The target is a bacterial HTH cro/C1-type domain-containing protein.

Target sequence: MEFNTNMKKMFGKRLRELRTSKMLTQETVAELIDIKPENYSRIENGLSFPKPENIVKISKVLNVEIAELFQFSHLNDYDKILDAIIEKLKTDKDTTVITYKFLKSIGKL

Starting binder sequence: MSEREVRRLARRLAEAGARVVRRAMERRGPGNLTRGEREAKALTLAVDYLQDMLRTADDPEERRRILAELVDAGEDLSAAIRRVLAEQ

Here is the predicted structure of the unmutated complex.
Amino acid sequence: MEFNTNMKKMFGKRLRELRTSKMLTQETVAELIDIKPENYSRIENGLSFPKPENIVKISKVLNVEIAELFQFSHLNDYDKILDAIIEKLKTDKDTTVITYKFLKSIGKL
Amino acid sequence: MSEREVRRLARRLAEAGARVVRRAMERRGPGNLTRGEREAKALTLAVDYLQDMLRTADDPEERRRILAELVDAGEDLSAAIRRVLAEQ
Repeated sequence: MEFNTNMKKMFGKRLRELRTSKMLTQETVAELIDIKPENYSRIENGLSFPKPENIVKISKVLNVEIAELFQFSHLNDYDKILDAIIEKLKTDKDTTVITYKFLKSIGKL
Repeated sequence: MSEREVRRLARRLAEAGARVVRRAMERRGPGNLTRGEREAKALTLAVDYLQDMLRTADDPEERRRILAELVDAGEDLSAAIRRVLAEQ
């Protein structure tokens, strides 16, 4: 795996994290930065990397500093993420039911 | 329903769900959503995820499976949005 491929994957995951935290759809972000939704989807899936002008537009749409787009070290800590999820699900029945419904809805159960 | 019609409806539903949830977050603060609002949030994200999967899927059989899931999730999201709005 090349360094650039890993960076594109991490950057895409970070964009998805920031976008969903603000409850914006991919379609809405793509529309606001004036690119096709398919092209935005490729960025989030790590299949392409945005041109510098689109990085600036994305930061403005997400209302974050550009540096925040590159803060993705936490996305590689699988064990910490898994432990946090397990602990939450064990202690929060409502979240467990909602998580189950989400996974079922996207065909992952 | 045609693929184009499913995608158009799903887009509108995801946008509506996102708007409803954003307004709830503005009123109550993040972390204080009602059960119904949390369900609408999860279903909005599910529909958005399914649309993303469809945008990058090339295999016709996989695309058909994703479309079927999108119809089901869209119906659930529509119901969830109506429930949240009825509570206002």

The structures and binding effects described here, however plausible, are predictions rather than measurements.

The first candidate carries R22Y. In the binder's first helix, Arg22 lies against the target's Met23 and hydrogen-bonds to its backbone. The mutation is predicted to diminish binding sharply, and the starting design remains the incumbent. No reliable bound arrangement emerges. A rigid tyrosine ring probably cannot reproduce the way arginine lays a flexible chain along the methionine while reaching its backbone.

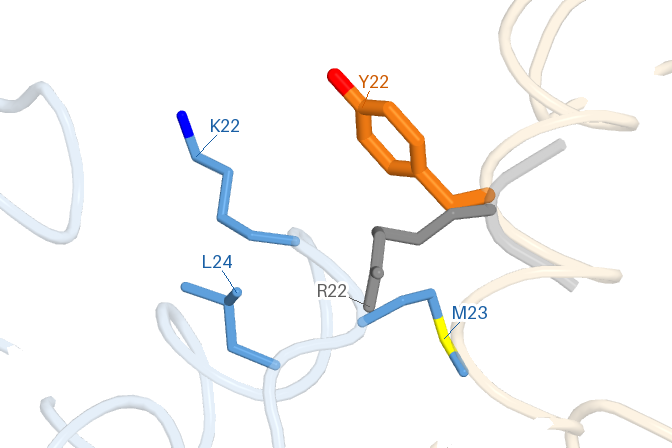
R22Y beside the target's Lys22, Met23 and Leu24, with the old side chain in gray, the new one in orange and target residues in blue. Each close-up shows one of several predicted models, with close polar atoms joined by dashes; the discussion ignores those that don't recur across predictions.

R35L alters the second helix, where Arg35 rests on the target's Asp94 and forms a salt bridge with it. This change is predicted to boost binding, and the candidate becomes the incumbent. Leucine keeps the packing without the charge pair, while the binder's Tyr49 loses contact with the target's Arg16. The contacts do not explain the gain, though an exposed salt bridge may be worth little in competition with water.

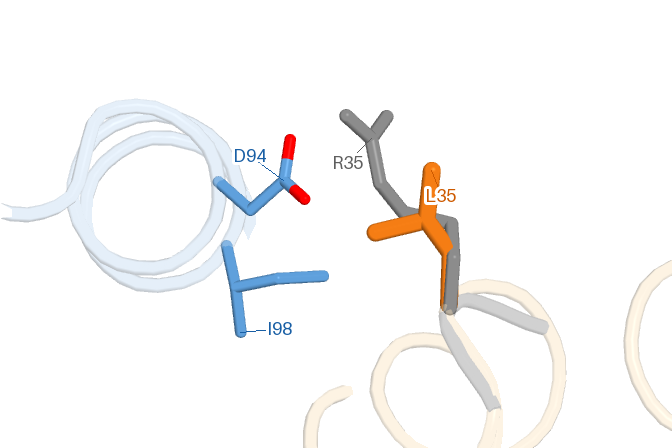
R35L with the target's Asp94 and Ile98.

Next comes R11M, at a first-helix arginine that lies against the target's Glu27. Predicted binding is essentially unchanged, so the incumbent stays. Methionine makes the same packing contact, suggesting that a long, uncharged chain can serve here. A salt bridge from the binder's Arg7 to the target's Glu38 disappears at no evident cost.

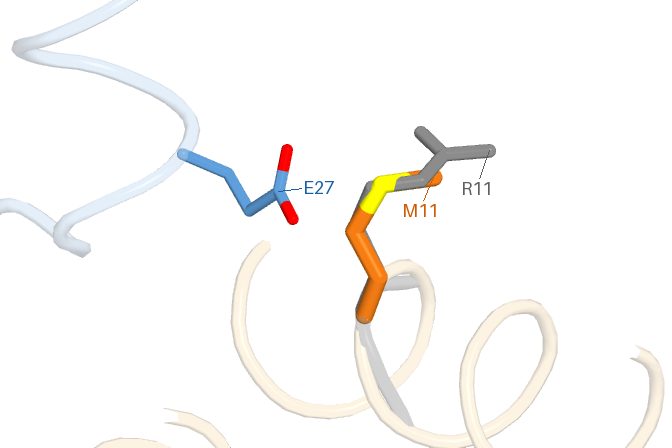
R11M next to the target's Glu27.

D52Y replaces a second-helix aspartate that pairs with the target's Arg16, hydrogen-bonds to its Gln26, Ser41 and Asn45, and packs against that glutamine. The substitution is predicted to diminish binding severely and is discarded. The complex can no longer be modelled with confidence. Tyrosine is probably too large for a site where several polar groups converge on one short side chain.

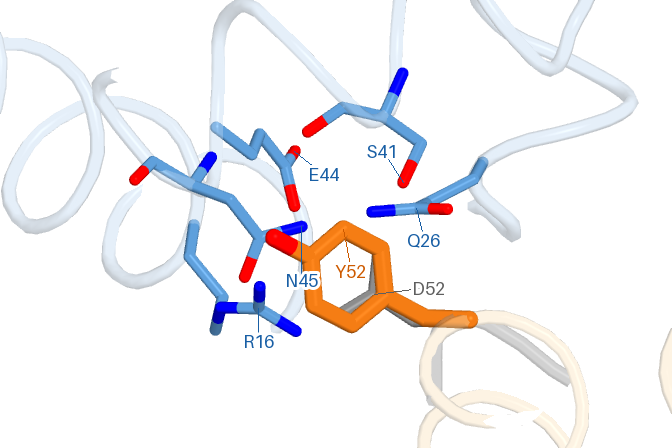
D52Y, overlaid on the incumbent's pose, among the target's Arg16, Gln26, Ser41, Glu44 and Asn45.

In the same helix, R38L removes an arginine that hydrogen-bonds to the target's Thr95 and leans on its Ile98. The candidate is predicted to diminish binding and is not kept. Leucine touches the target's Asp94 and Ile98, and the binder's Glu39, Ala42 and Leu45 gain packing, but its Leu35 loses Asp94 and its Arg7 loses Glu38. The extra packing apparently cannot replace arginine's hydrogen bond and its positive charge near the target's aspartates.

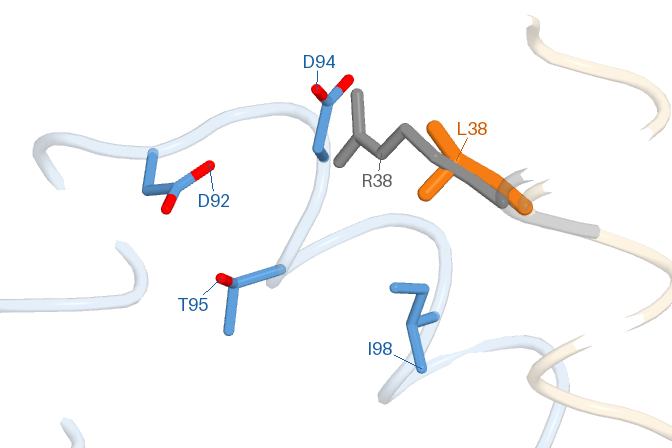
R38L with the target's Asp92, Asp94, Thr95 and Ile98.

A73L enlarges a third-helix alanine that only grazes the target's Ser105. It is predicted to diminish binding greatly, leaving the incumbent in place. Leucine does pack against the serine, and the binder's Arg7 again loses its bridge, but neither explains so large a drop. The added bulk may crowd a spot suited to a small residue.

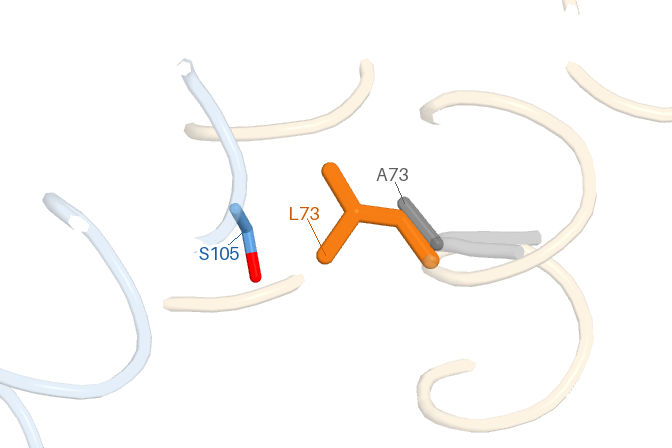
A73L facing the target's Ser105.

One turn earlier, E69D shortens a glutamate that lightly brushes the target's Ser105, Ile106 and Gly107. The mutation is predicted to leave binding about the same and is not adopted. Aspartate preserves both the negative charge and the faint contacts, so the target probably sees little difference.

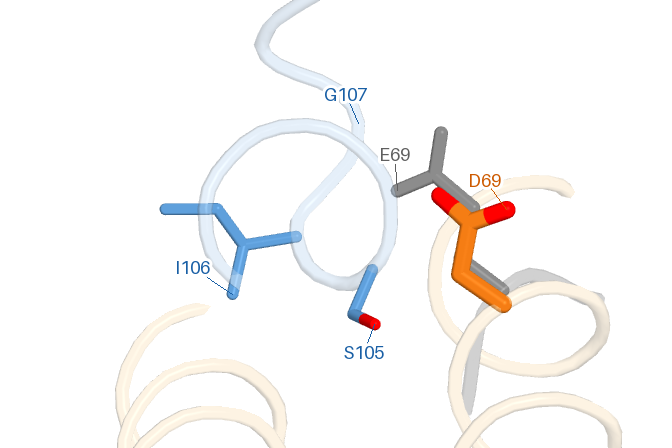
E69D near the target's Ser105, Ile106 and Gly107.

V21L/L43H changes two helices at once. Val21, in the first, packs against the target's Met23, while Leu43, in the second, just reaches its Ser105. Together the mutations are predicted to diminish binding sharply, and both are dropped. No dependable model of the complex results. Leucine could crowd the methionine, or polar histidine could suit its surroundings poorly, but the effects cannot be separated.

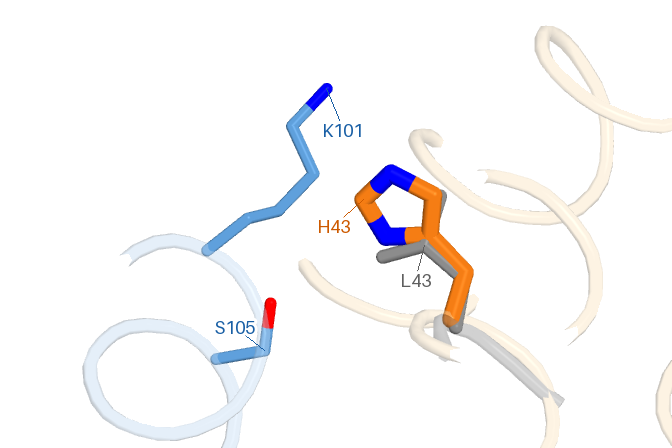
L43H, overlaid on the incumbent's pose, with the target's Lys101 and Ser105.

E69R returns to the binder glutamate that skims the target's Ser105, Ile106 and Gly107, this time reversing its charge. The change is predicted to boost binding and joins R35L in the incumbent. Arginine packs against Ile106 and Gly107, although the binder's Arg7 loses its bridge. Greater reach is a likely explanation, since neither shorter acidic residue makes firm contact. A positive charge may also suit the end of the target's helix, where backbone carbonyls lie exposed.

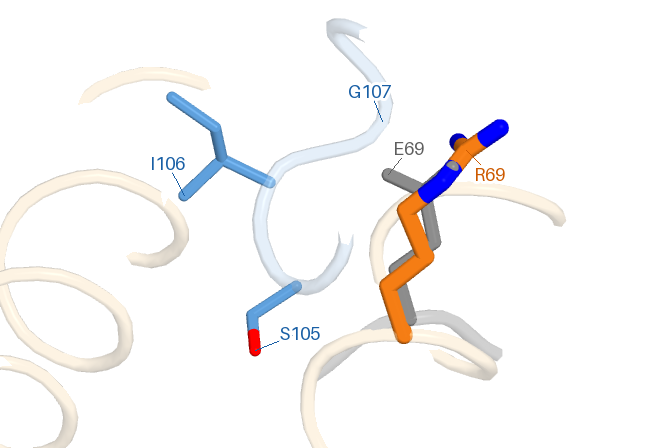
E69R beside the target's Ser105, Ile106 and Gly107.

D52N/M53Q alters neighbors in the second helix. Asp52 bridges to the target's Arg16 and hydrogen-bonds to its Gln26, Ser41 and Asn45, while Met53 makes glancing contact with its Ile106. A large drop in binding is predicted, and the incumbent stands. Asparagine retains the hydrogen bonds but not the salt bridge, glutamine makes no lasting target contact, and the binder's Asp48 slips off the target's Thr25. The lost charge pair, the lost nonpolar side chain or both could be responsible.

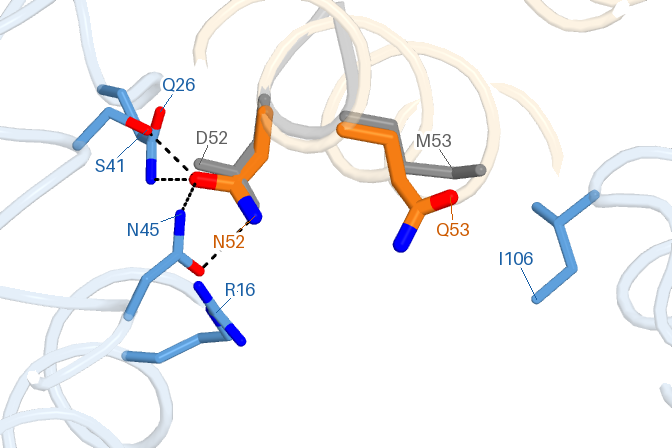
D52N/M53Q with the target's Arg16, Gln26, Ser41, Asn45 and Ile106.

In V21E/E39R, the binder's Val21 sits against the target's Met23, and its second-helix Glu39 pairs with the target's Lys101. This combination is predicted to diminish binding heavily and is set aside. The binder finds no convincing placement. Either mutation could be at fault, since one puts a charge against a nonpolar side chain and the other sets arginine opposite lysine.

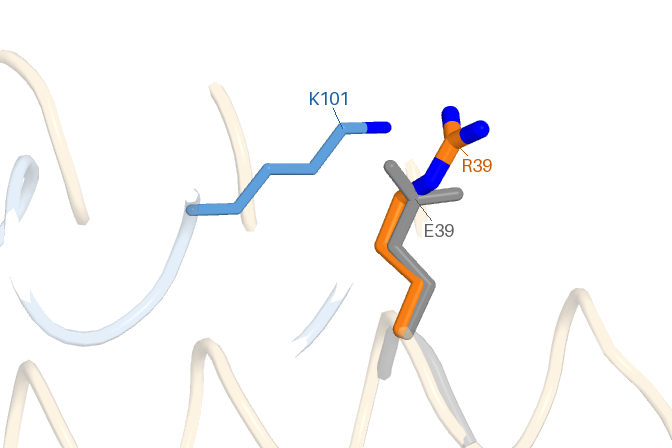
E39R, overlaid on the incumbent's pose, opposite the target's Lys101.

L43F/Y49E involves two second-helix residues: Leu43, in marginal contact with the target's Ser105, and Tyr49, which rests on its Ile106. The pair is predicted to boost binding, and both mutations pass into the incumbent. Phenylalanine packs against the target's Lys101, and glutamate keeps the Ile106 contact while forming a salt bridge with the target's Arg16. The binder's Met53 also settles onto Ile106. A ring along the lysine's hydrocarbon chain and an acid beside the arginine are both sensible matches, though neither can be credited alone.

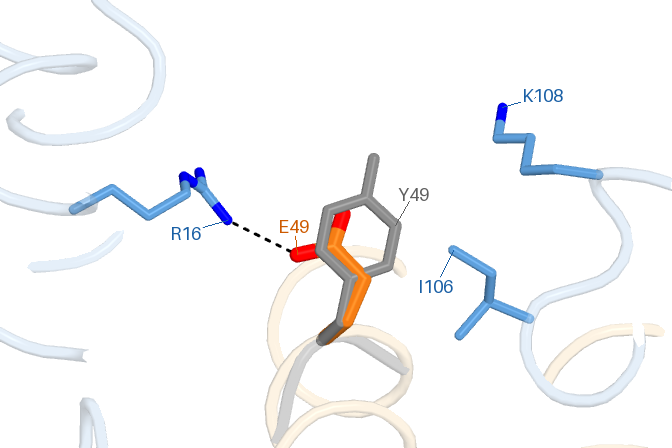
Y49E with the target's Arg16, Ile106 and Lys108.

D58T falls in a binder loop, where Asp58 has no persistent contact with the target. Binding is predicted to be much as before, and the incumbent is retained. Threonine also stays clear of the interface, which probably explains the indifference.

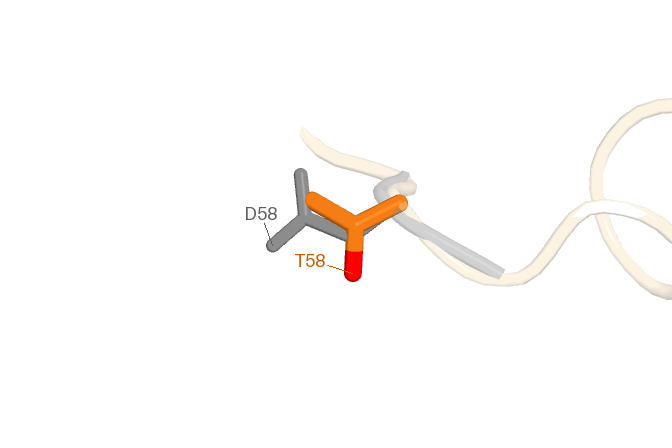
D58T, with no target residue near enough to be drawn.

The next candidate is E15R/R38L. The binder's first-helix Glu15 sits near the like charges of the target's Glu27 and Glu31, and its Arg38 engages the target's Thr95 and Ile98. These mutations are predicted to diminish binding markedly, so neither is kept. The model yields no trustworthy complex. Although a positive charge at position 15 looks complementary, it arrives with R38L, already unfavorable by itself, and its own effect remains unknown.

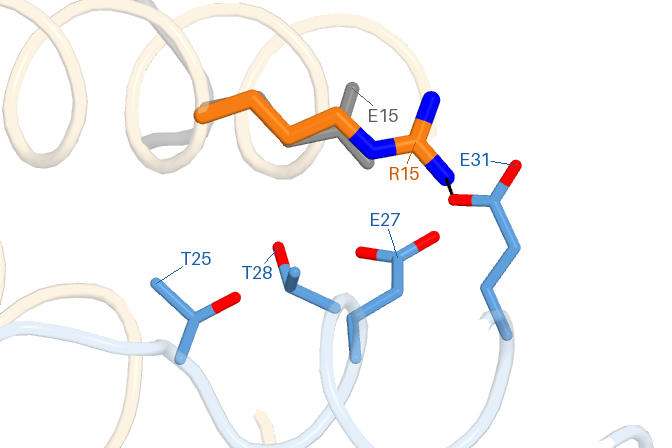
E15R near the target's Thr25, Glu27, Thr28 and Glu31.

R11K/R38L replaces two binder arginines. In the incumbent, Arg11 both touches and forms a salt bridge with the target's Glu27, while Arg38 hydrogen-bonds to its Thr95 and packs on its Ile98. Here the prediction is greatly diminished binding, and the incumbent holds. Again no bound arrangement is reliable. Lysine conserves the charge and methionine was tolerated at position 11, so suspicion falls on R38L, although that mutation alone cost less in an earlier background.

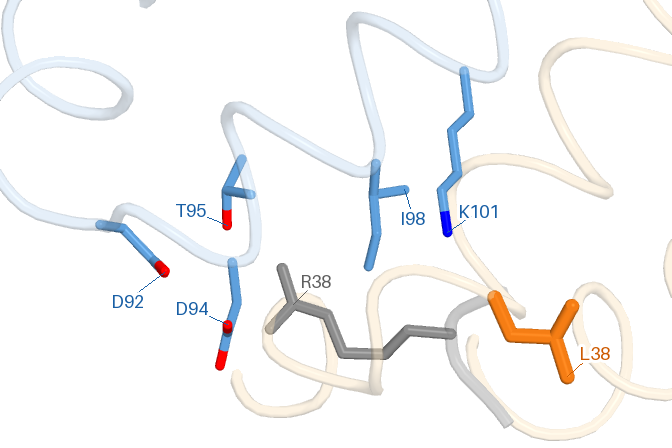
R38L, overlaid on the incumbent's pose, with the target's Asp92, Asp94, Thr95, Ile98 and Lys101.

E15D/A18V/V21A reshapes one face of the first helix. Glu15 lies near the target's Glu27 and Glu31, Ala18 grazes its Met23, and Val21 packs against that methionine. The trio is predicted to diminish binding sharply and is rejected. The new residues make only faint contacts: Asp15 with the target's Thr28, Val18 with its Met23 and Thr25, and Ala21 with its Met23.

Elsewhere, the binder's Arg22 loses its hydrogen bond to the Met23 backbone, its Met53 leaves Ile106, and its Arg55 no longer packs against Glu27. New salt bridges from the binder's Arg38 to the target's Asp92 and Asp94 do not compensate. A loosened fit around Met23 is a plausible cause.

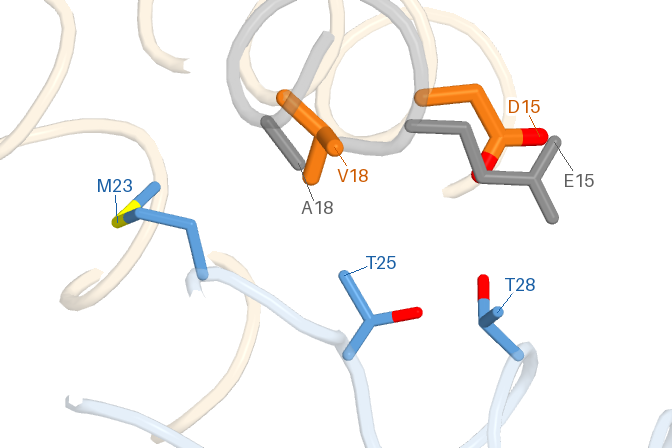
E15D/A18V with the target's Met23, Thr25 and Thr28.

S2N/A40L/D52N combines two positions without steady target contacts, Ser2 near the binder's N-terminus and Ala40 in its second helix, with Asp52, which pairs with the target's Arg16 and hydrogen-bonds to its Gln26, Ser41 and Asn45. The combination is predicted to boost binding and becomes the incumbent. Asn2 and Leu40 stay off the target, Asn52 keeps the hydrogen bonds while giving up the salt bridge, and the binder's Arg11 gains a bridge to the target's Glu31.

The contacts do not reveal which mutation helps. Asparagine is evidently acceptable at position 52, perhaps because the binder's Glu49 now supplies a partner for Arg16. The earlier result with D52N/M53Q may therefore reflect the absence of that glutamate, the loss of Met53, or both.

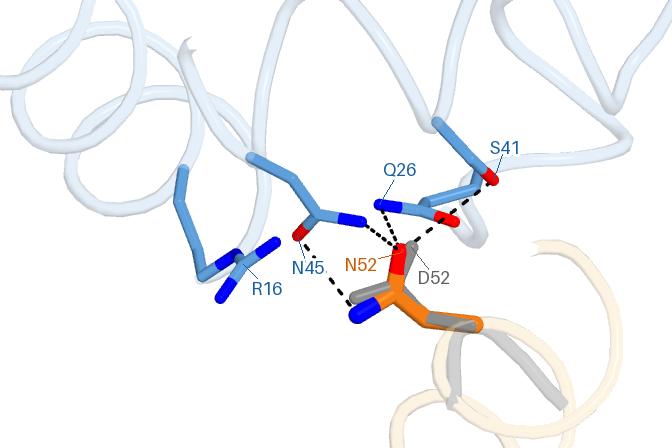
D52N among the target's Arg16, Gln26, Ser41 and Asn45.

A46R/L50H/T56F runs along the second helix. Ala46 meets the target's Phe102, Leu50 meets its Ile106, and Thr56 lightly touches its Ser41 and Asn45. The candidate is predicted to diminish binding severely and is not carried forward. No credible complex forms in the model. Charged or polar groups probably suit the nonpolar Phe102 and Ile106 patch poorly, and the added bulk at position 46 or 56 may contribute.

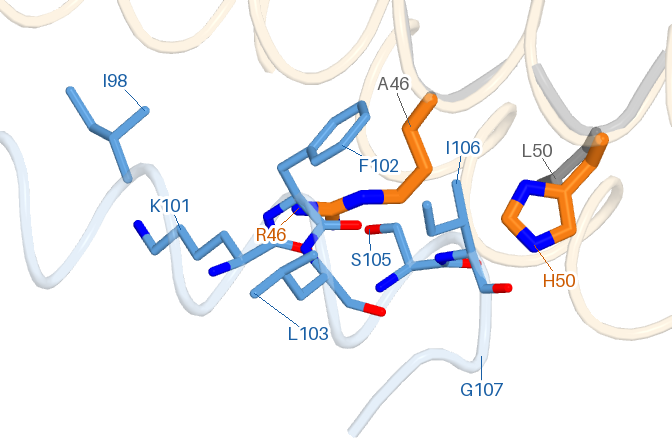
A46R/L50H, overlaid on the incumbent's pose, along the target's Ile98, Lys101, Phe102, Ser105 and Ile106.

A42P/D48N also lies in the second helix. Ala42 skims the target's Ile98 and Phe102, while Asp48 pairs with its Arg19, rests on its Thr25 and hydrogen-bonds to the backbone of its Gln26. The mutations are predicted to diminish binding drastically, and the incumbent is unchanged. The binder's position becomes uncertain. Proline tends to disrupt a helix and asparagine cannot form the salt bridge, so either could account for the loss.

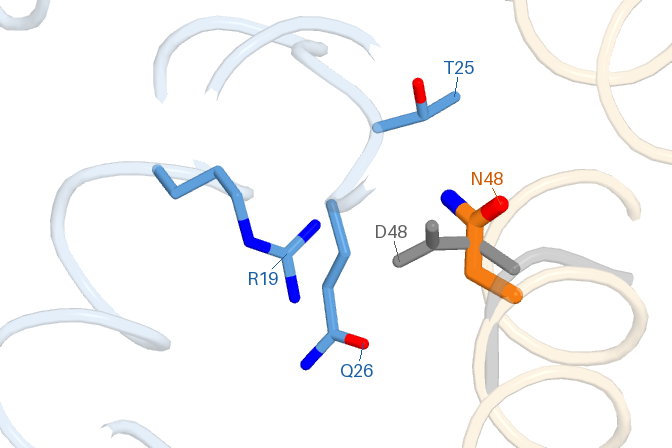
D48N, overlaid on the incumbent's pose, with the target's Arg19, Thr25 and Gln26.

The best design overall carries S2N/R35L/A40L/L43F/Y49E/D52N/E69R. It is predicted to bind far better than the starting design, and its interface is modelled with confidence.

Final binder sequence: MNEREVRRLARRLAEAGARVVRRAMERRGPGNLTLGERELKAFTLAVDELQNMLRTADDPEERRRILARLVDAGEDLSAAIRRVLAEQ

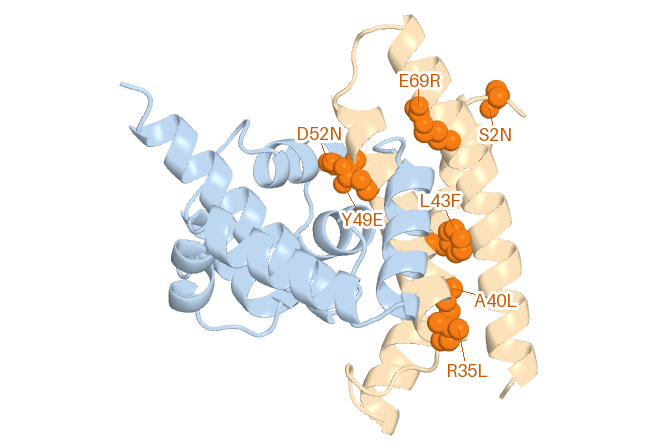
The final complex, with the target in pale blue, the binder in pale orange and the side chains that differ from the start as orange spheres.

Against this target, the predictions favor a binder that encloses the target's Met23, using binder residues Ala18, Val21, Met25, Lys41, Thr44 and Leu45, with Arg22 reaching the methionine's backbone. Across the target's Phe102 and Ile106, they favor nonpolar side chains: alanine at binder position 46, leucine at 50 and methionine at 53. The binder's Phe43 lies along the target's Lys101, its Leu35 against Asp94 and Ile98, and its long Arg69 reaches Gly107.

The favored polar pattern places acids at binder positions 39, 48 and 49, opposite the target's Lys101, Arg19 and Arg16. Position 52 suits a short hydrogen-bonding residue among the target's Gln26, Ser41 and Asn45, with asparagine accepted when the binder also has Glu49 and Met53. Arginine at binder position 38 serves the target's Thr95 and Ile98, and the binder's Arg55, never varied, engages the target's Gln26, Glu27 and Ser41. Positions 11 and 58 appear more forgiving.

The clearest things to avoid are tyrosine at binder position 22 or 52 and leucine at 38 or 73. With less certainty, because the mutations came in groups, the predictions also disfavor replacing Val21, putting polar groups against the target's nonpolar patch, breaking the acid pairings at 39 and 48, and placing proline in the second helix.